Student: A tyrosine stands out among the aspartates and leucines of this site. What protein is it in?

Tutor: The target is shrimp fibrinogen-related protein 1, isoform 4, from Penaeus vannamei. All structures and outcomes here are computed, with nothing measured in a laboratory.

Student: Here are the starting sequences.

Target: MRPRRRVSARRTSGSGSGGWTTFLKRQQQSVQEDFARQWEEYRDGFGDVNSEHWLGLENLHKMTAAEPMVLRLEVKAFDGASRWAEWGTFSVADSETQYKLTVGDYSANSTLGDPLTFSRNISGMAFSTLDRDNDKLSLDCVEYYSSGGGWWYASCSDIKPTAPLTSSGRLNTLMTMWWTTSYPQWTSLKEVKFMFRPKERSEFCML

Antibody Fv: VH: QVQLQQSGPELVRPGVSVKISCKGSGYTFSEFVMHWVKQSHAESLEWIGVIILPFDEINYNQKFKDKATMTVDISSSTAYLELARLTSEDSAIYYCARGNHKKFFAGYWGQGTLVTVSS VL: DIVMTQTPKFLLVSAGDKVTITCKASQSASSLVTWYQQKPGQSPKLLIYYLNFRATGVPDRFTGSGYGTDFTFTISTVQAEDLAVYFCQQSRGFPRTFGGGTKVEIK

Computed backbone of the complex, before any changes:
């Protein structure tokens, strides 16, 4: 099999009007990117930065270790509705921790409920792939829950953003919007984007 | 050592039911999934369903939903497959197969139970 | 249901030959394909899982490859003991489905 082209991260410091670096992008396209990948591929990145892609855990680690980052999730449903969530704390630890996720400080202004830390909290979890099971469940979340997609699974999670994407908004298939307080529903999404950027410092917190 | 011991061959008349057993040993029975597979001839394997013991769930192939009933007895480490209203099309070898550790793909298979339906 | 179409149905080969078996999925099975060997009178035996991982004790001559809808299983140098029926299986979704099998005979 010919190796896939690696996705390179651009430095986001100093970018004025957008400023966001995307690490996971899901969208409708003629040939969907396969997210049922092995550890090395999730470490290094895959896909095309102009389409569906995964930035790479090592790139995530290096960038989030260099300075404090905030996390943003944007989703678009098949009915055309768009929602977003932000977290004020986002980092990915080194390979010795198996790229442990830290995420917190969910923004109450978000239009999407917190699918990462409120109900099935994945903060503090190591990354899992087809060939490396680091979850808390007695069955492999990557195999059972995501159809091979890698993620920071606990038991397992409230969303599965690397599971296969559908071409319609059928319930119970790929993605969930929100499970934290109100609706045990599965909703397929049309587009998903996870992004991060440097945390802007408050005057009150500057030393 | 993981072993799956199935009940012996069954020769039955059409219209009756048969219940096949599969006893697991050498592992903690409730921590693994158990599949049932039908082999009607040398080149025909069909997945009947899976008992997902860690979650107390059962998932049937819809083709077999009205034919097959899968149950377990955890205290005896035994899985059962009951086949109802047998016809000649149900004549086959039936296997139980245990998933690998935390996995659904099956590395451990019973010896098979031959079911023959004859008039 | 994901239909697995396995070819060829039959191979007659000599010891030392390379064997190639193909499975095509009716919709993407991604990399979640397994390969089983069933020798005469025996239960199926897992050889390859997730298309390219060999199960414990499986010799290096057995390999799997492919992604999406097209999958290939190879025996690099077939031996007399490899006489068997070989099956692919997709593990992407429910129901699990098998290919129709390939009978390999050694001349």
């Amino acid at each position: 099999m010919r190796p896939r082209r690696r996705v390179s991260a651009r430095r986001t410091s100093g970018s004025g009007s957008g400023g966001w670096t995307t690490f996971l992008k899901r969208q409708q396209q003629s040939v969907q990117e396969d997210f049922a990948r092995q550890w090395e591929e999730y470490r290094d990145g895959f896909g095309d930065v102009n389409s569906e892609h995964w930035l790479g855990l090592e790139n995530l680690h290096k960038m989030t270790a260099a300075e404090p980052m905030v996390l943003r999730l944007e989703v678009k449903a098949f009915d055309g509705a768009s929602r977003w969530a932000e977290w004020g704390t986002f980092s990915v630890a080194d390979s010795e921790t198996q790229y442990k996720l830290t995420v917190g400080d969910y923004s109450a202004n978000s239009t999407l409920g917190d699918p990462l830390t409120f109900s099935r909290n994945i903060s503090g979890m190591a990354f899992s792939t087809l060939d490396r099971d680091n979850d808390k469940l007695s069955l492999d979340c990557v195999e059972y829950y995501s159809s091979g997609g890698g993620w920071w699974y606990a038991s397992c999670s409230d969303i599965k953003p690397t599971a296969p994407l559908t071409s319609s908004g059928r319930l119970n298939t790929l993605m969930t919007m929100w499970w934290t307080t109100s609706y045990p529903q599965w909703t397929s999404l049309k587009e998903v984007k996870f992004m991060f950027r440097p945390k802007e410092r408050s005057e009150f917190c500057m030393l | 050592q993981v072993q799956l011991q199935q009940s012996g061959p069954e020769l039955v008349r059409p219209g009756v039911s048969v219940k096949i057993s599969c006893k697991g040993s050498g592992y903690t029975f409730s921590e693994f999934v158990m599949h049932w597979v039908k082999q009607s001839h040398a080149e025909s394997l069909e997945w009947i369903g899976v008992i997902i013991l860690p979650f107390d769930e059962i998932n049937y192939n819809q083709k077999f939903k009205d034919k097959a009933t899968m149950t377990v007895d955890i205290s005896s480490s035994t899985a059962y497959l009951e086949l109802a209203r047998l016809t000649s099309e149900d004549s086959a070898i039936y296997y139980c197969a245990r998933g690998n550790h935390k996995k659904f793909f099956a590395g451990y298979w019973g010896q098979g139970t031959l079911v023959t339906v004859s008039s | 249901d994901i239909v697995m179409t396995q070819t060829p149905k039959f191979l007659l080969v000599s010891a030392g030959d390379k064997v190639t078996i193909t499975c095509k999925a009716s919709q993407s099975a991604s990399s979640l394909v397994t390969w089983y060997q069933q020798k005469p009178g025996q239960s199926p035996k897992l050889l390859i899982y997730y298309l390219n991982f060999r199960a414990t004790g499986v010799p290096d001559r057995f390999t799997g490859s492919g992604y999406g809808t097209d999958f290939t299983f190879t025996i690099s140098t077939v031996q007399a003991e490899d006489l068997a029926v070989y099956f692919c299986q997709q593990s992407r979704g429910f129901p699990r489905t098998f290919g129709g099998g390939t009978k390999v005979e050694i001349k």

Numbering is sequential along each chain, with H: marking heavy, L: light, and target residues unprefixed. Our template is the best design so far. What does H:Pro54Leu/H:Phe55Tyr do?

Tutor: Predicted affinity falls. In CDR-H2, H:Pro54 rests on Leu139, and H:Phe55 against Leu137, Leu139 and that tyrosine, Tyr144. A hydroxyl may suit this greasy patch poorly, but the variant cannot be placed reliably, so its contacts are unknown.

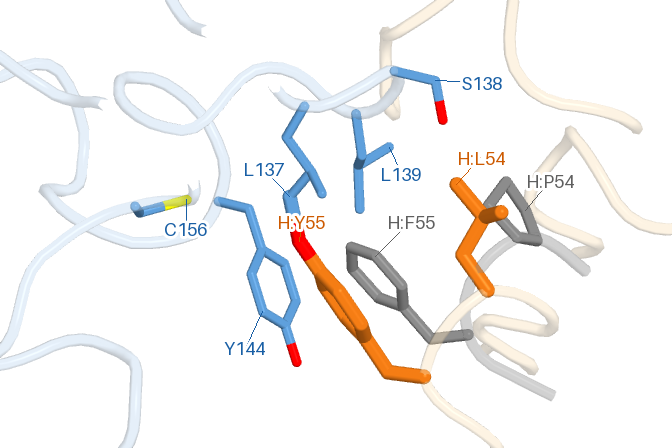
H:Pro54Leu/H:Phe55Tyr near Leu137, Leu139 and Tyr144, with old side chains gray, new ones orange and target residues blue. Each close-up shows one of several predicted models, with close polar atoms joined by dashes; the text goes by what most predictions agree on, which may be fewer bonds.

Student: And H:Phe55Leu/H:Lys102Tyr?

Tutor: It is predicted to bind far worse, with no dependable placement. H:Lys102 in CDR-H3 forms salt bridges with Asp133 and Asp135, which tyrosine cannot replace. The H:Phe55 ring goes too, so either loss could matter.

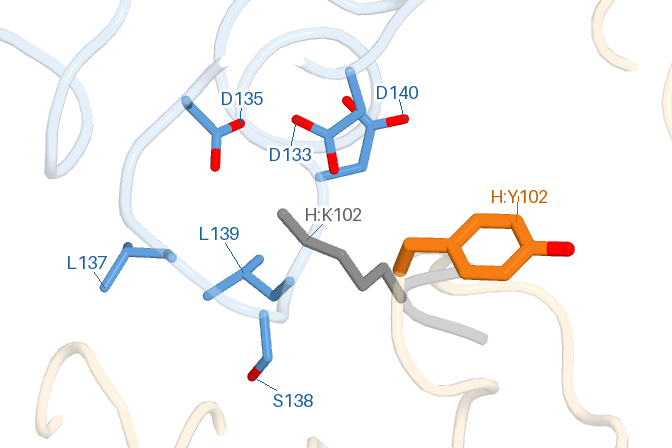
H:Lys102Tyr beside Asp133, Asp135 and Asp140.

Student: What about L:Leu32Ile/L:Tyr50Leu?

Tutor: Predicted affinity rises, making this the template. In CDR-L1, L:Ile32 keeps the Leu130 contact but loses Ser147. In CDR-L2, L:Leu50 gives up tyrosine's hydrogen bond to Glu143 and lies against Leu130 and Asp131. Aliphatic side chains plausibly suit Leu130, though heavy-chain contacts also shift, with H:His35 replacing H:Glu57 in bonding to Tyr144.

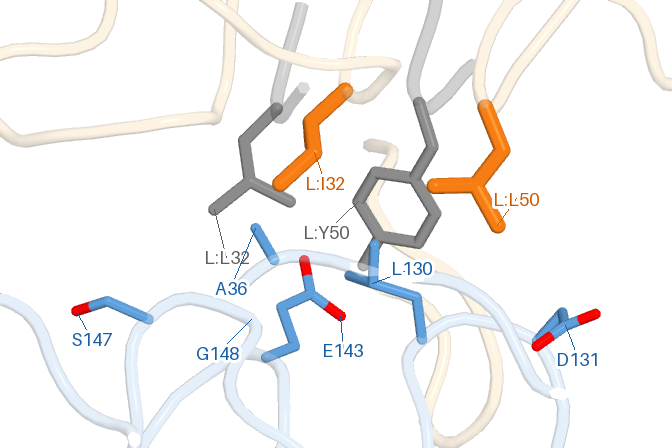
L:Leu32Ile/L:Tyr50Leu around Leu130, Asp131 and Glu143.

Student: How does H:Phe55Tyr/L:Arg96Tyr fare?

Tutor: The calculation strongly disfavors it, leaving its position uncertain. L:Arg96 in CDR-L3 only grazes Glu143 and Tyr144, whereas H:Phe55 now also reaches Tyr145 and Cys156. I again suspect the hydroxyl in those largely nonpolar surroundings.

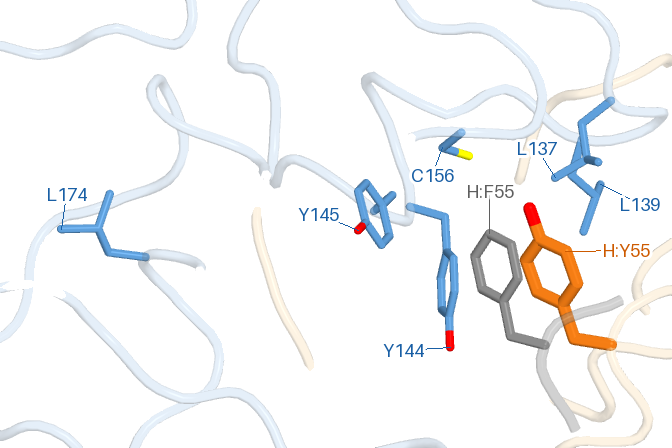
H:Phe55Tyr among Leu137, Leu139, Tyr144, Tyr145 and Cys156.

Student: H:Lys102His/L:Leu50Phe?

Tutor: Predicted affinity drops sharply, and the new contacts are unresolved. H:Lys102 lies against Asp133 in this template, and shorter, mostly neutral histidine may serve that acidic loop poorly. Phenylalanine also adds bulk beside Leu130 and Asp131, but the starting tyrosine fitted at that position.

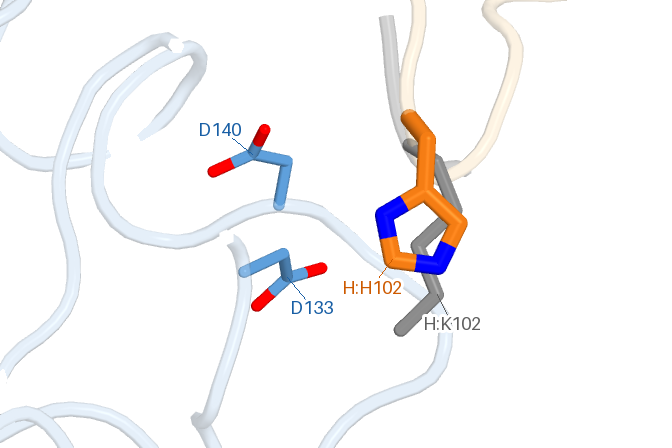
H:Lys102His near Asp133 and Asp140.

Student: What happens with L:Ser30Asn/L:Ser31Gly/L:Ile32Glu?

Tutor: This variant is predicted to bind much worse, without a trustworthy arrangement. The template's L:Ser30 hydrogen-bonds to Asp34, and L:Ser31 to Gln38. Glycine has no hydroxyl to offer, while glutamate brings charge where isoleucine meets nonpolar Leu130. Their effects cannot be separated.

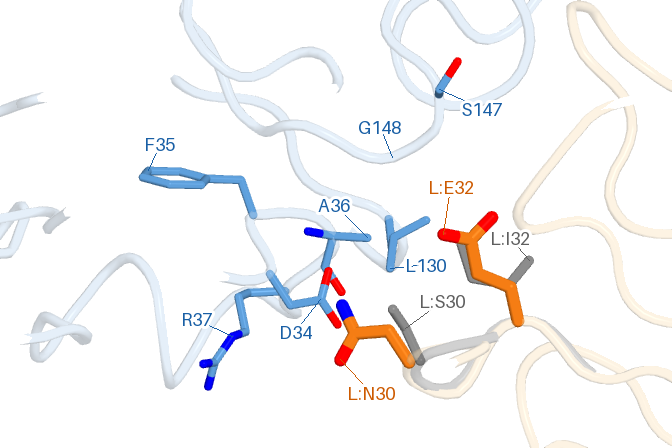
L:Ser30Asn and L:Ile32Glu near Asp34 and Leu130, with the variant overlaid on the template's pose.

Student: And L:Ser30Glu/L:Ile32Leu?

Tutor: It is heavily disfavored by the calculation, and its placement is unclear. Leucine met Leu130 in the starting design, so suspicion falls more on glutamate, which replaces a hydrogen-bond donor to Asp34 with a like charge.

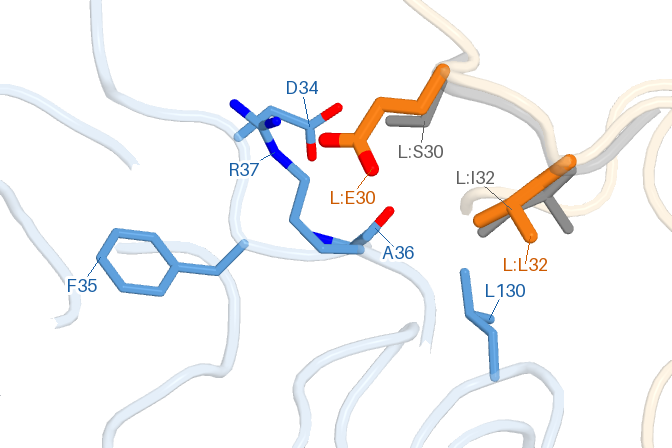
L:Ser30Glu/L:Ile32Leu near Asp34 and Leu130, superimposed on the template's pose.

Student: What of H:Pro54Leu/H:Phe104Leu?

Tutor: The pair is predicted to bind better and is carried forward. Position H:54 moves its contact from Leu139 to Leu137. In CDR-H3, H:Phe104 touched Leu130 and Glu143; H:Leu104 nestles against Leu139, Glu143 and Tyr144, its backbone hydrogen-bonding to Glu143. H:Glu57 regains Tyr144. Both leucines plausibly suit the hydrophobic patch, though neither earns the credit alone.

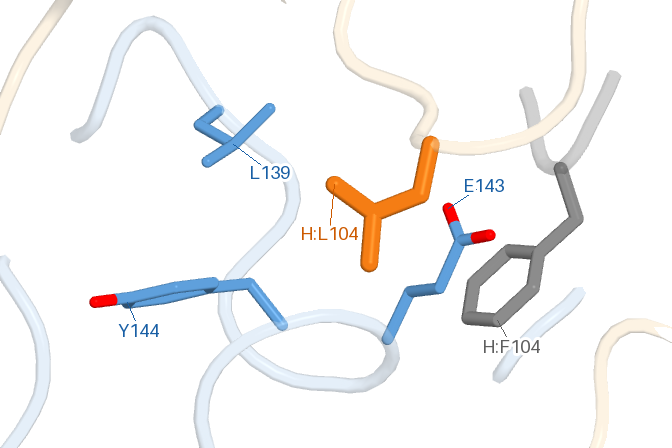
H:Phe104Leu against Leu139, Glu143 and Tyr144, with the previous binder overlaid on the new pose.

Student: H:Ile52Lys/L:Ile32Leu/L:Asn52Asp?

Tutor: Computed affinity falls steeply, and no convincing complex emerges. H:Ile52 leans on Tyr144, where lysine could be paying to bury a charge. L:Ile32 contacts Leu130 and L:Asn52 only brushes Gln38, but those substitutions may contribute too.

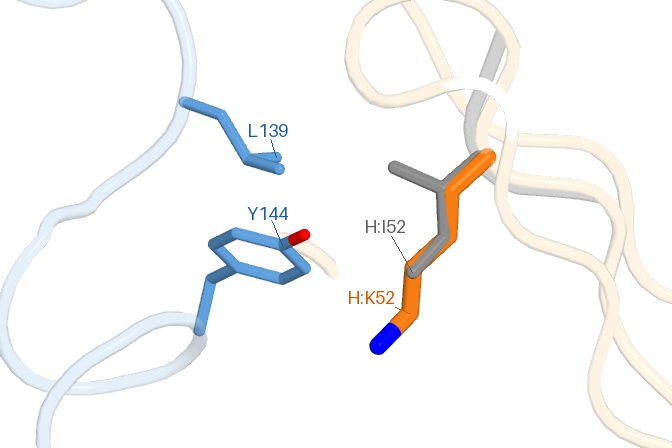
H:Ile52Lys near Leu139 and Tyr144, with the variant set onto the template's pose.

Student: How about H:Lys103Val/L:Phe53Leu?

Tutor: The prediction is far weaker binding, with uncertain geometry. H:Lys103 makes a salt bridge to Asp140, lies along Glu143 and hydrogen-bonds to the Leu130 backbone. Valine has neither its reach nor its charge, a likely cost, although L:Phe53 also loses the ring that meets Asp131.

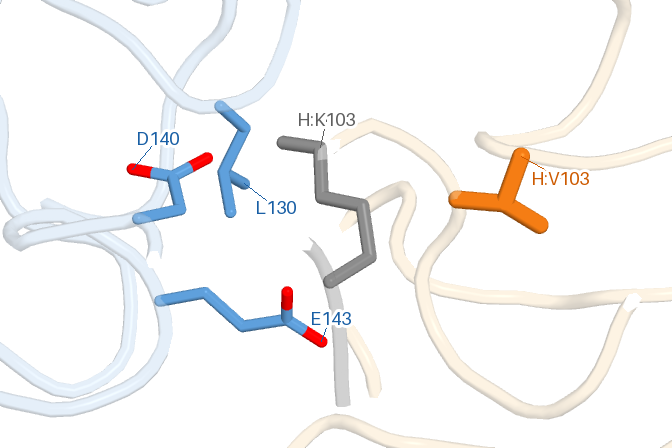
H:Lys103Val near Leu130, Asp140 and Glu143, superimposed on the template's pose.

Student: And L:Ala29Val/L:Phe53His?

Tutor: The calculation favors it, so it becomes the template. L:His53 preserves the Asp131 contact and adds a hydrogen bond to Gln38, suggesting that a polar ring suits these polar neighbors. H:Lys103 gains a salt bridge to Glu143. Neither residue at L:29 steadily touches the target, so that substitution's share is unknown.

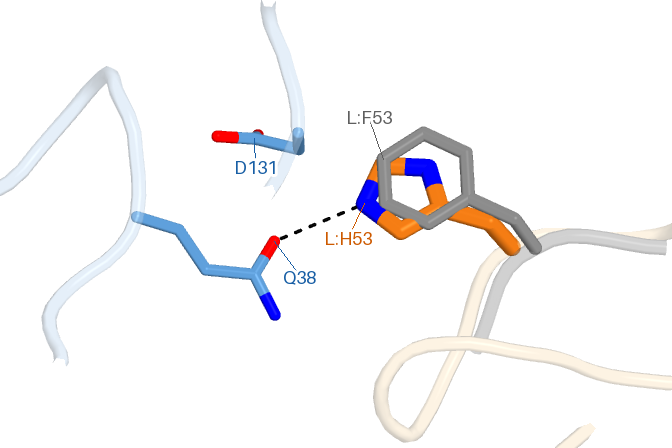
L:Phe53His beside Gln38 and Asp131.

Student: What does L:Ser28Thr/L:Ser31Gly do?

Tutor: Predicted affinity stays about level, and the template stands. Either residue at L:28 just skims Asp34. Glycine loses the Gln38 hydrogen bond, while L:Tyr67 and L:Arg92 lose their polar links to Asp34. These bonds seem dispensable here.

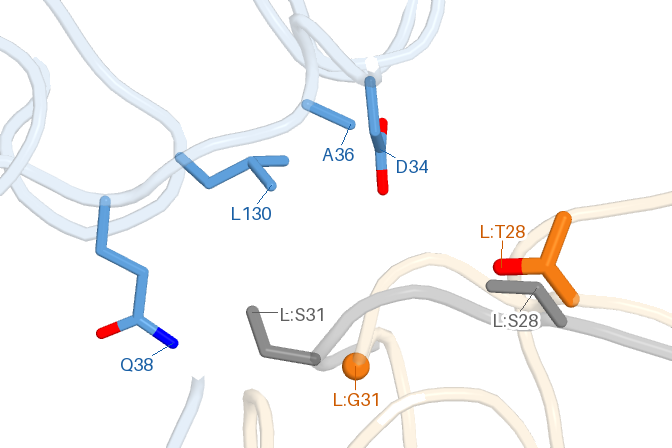
L:Ser28Thr/L:Ser31Gly near Asp34 and Gln38.

Student: H:Glu31Lys/L:Leu50Tyr/L:Asn52Gln?

Tutor: It is predicted to bind about equally well and is not kept. In CDR-H1, H:Lys31 meets Ser138 more fully than glutamate did, and L:Gln52 reaches Gln38 with a hydrogen bond. L:Tyr50 trades the Asp131 contact for a hydrogen bond to Glu143, which loses its salt bridge to H:Lys103. Gains and losses may cancel.

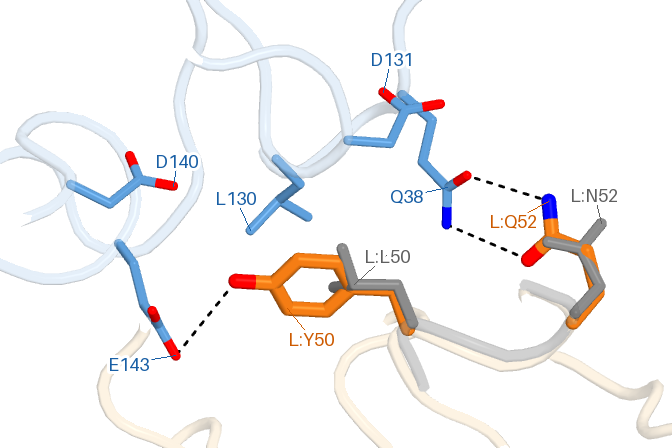
L:Leu50Tyr/L:Asn52Gln near Gln38, Leu130, Asp131 and Glu143.

Student: And H:Glu57Asp/L:Leu51Ala/L:Arg96Tyr?

Tutor: Predicted affinity rises, and all three substitutions are kept. Shorter H:Asp57 retains the hydrogen bond to Tyr144 without lying against it. L:Leu51 only grazed Gln38; L:Ala51 makes no lasting contact, nor does either residue at L:96. L:Arg92 loses its Asp34 salt bridge. These contacts do not explain the gain.

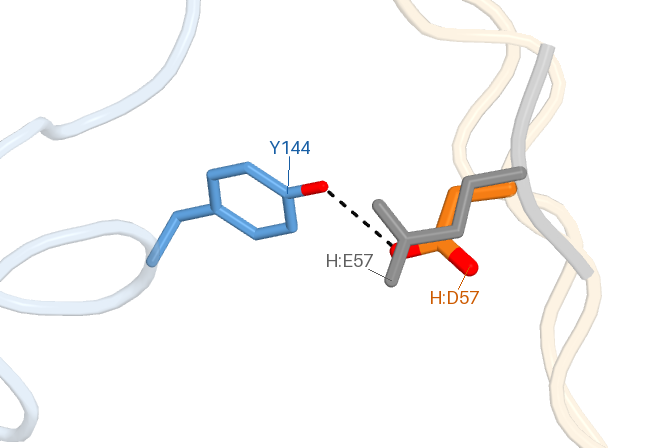
H:Glu57Asp beside Tyr144.

Student: Which design is best overall?

Tutor: That last variant, predicted to bind far better than the start, with a confidently modelled interface. It carries H:Pro54Leu, H:Glu57Asp, H:Phe104Leu, L:Ala29Val, L:Leu32Ile, L:Tyr50Leu, L:Leu51Ala, L:Phe53His and L:Arg96Tyr.

Its sequence: VH: QVQLQQSGPELVRPGVSVKISCKGSGYTFSEFVMHWVKQSHAESLEWIGVIILLFDDINYNQKFKDKATMTVDISSSTAYLELARLTSEDSAIYYCARGNHKKLFAGYWGQGTLVTVSS VL: DIVMTQTPKFLLVSAGDKVTITCKASQSVSSIVTWYQQKPGQSPKLLIYLANHRATGVPDRFTGSGYGTDFTFTISTVQAEDLAVYFCQQSRGFPYTFGGGTKVEIK

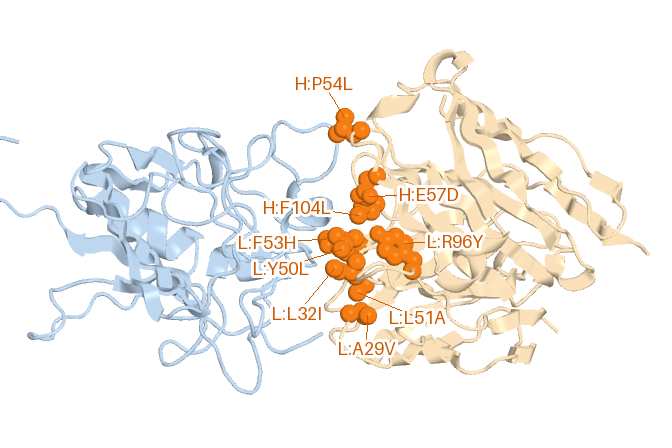
The whole final complex, with the target pale blue, the binder pale orange and side chains that differ from the start as orange spheres.

Student: So what does this target want?

Tutor: The predictions favor nonpolar side chains at H:52, H:54, H:55 and H:104 over Leu137, Leu139 and Tyr144, with an acid at H:57 accepting the tyrosine's hydrogen bond. They favor lysines at H:102 and H:103, facing Asp133, Asp135, Asp140 and Glu143. On the light chain, they favor L:Ile32 and L:Leu50 against Leu130, although tyrosine is tolerated at L:50, along with L:Ser30 at Asp34 and a polar ring at L:53 by Gln38.

Since substitutions always come in groups, the warnings are inferences: avoid replacing either lysine or H:Phe55, putting charge against Tyr144's ring or Leu130, or pointing an acid at Asp34.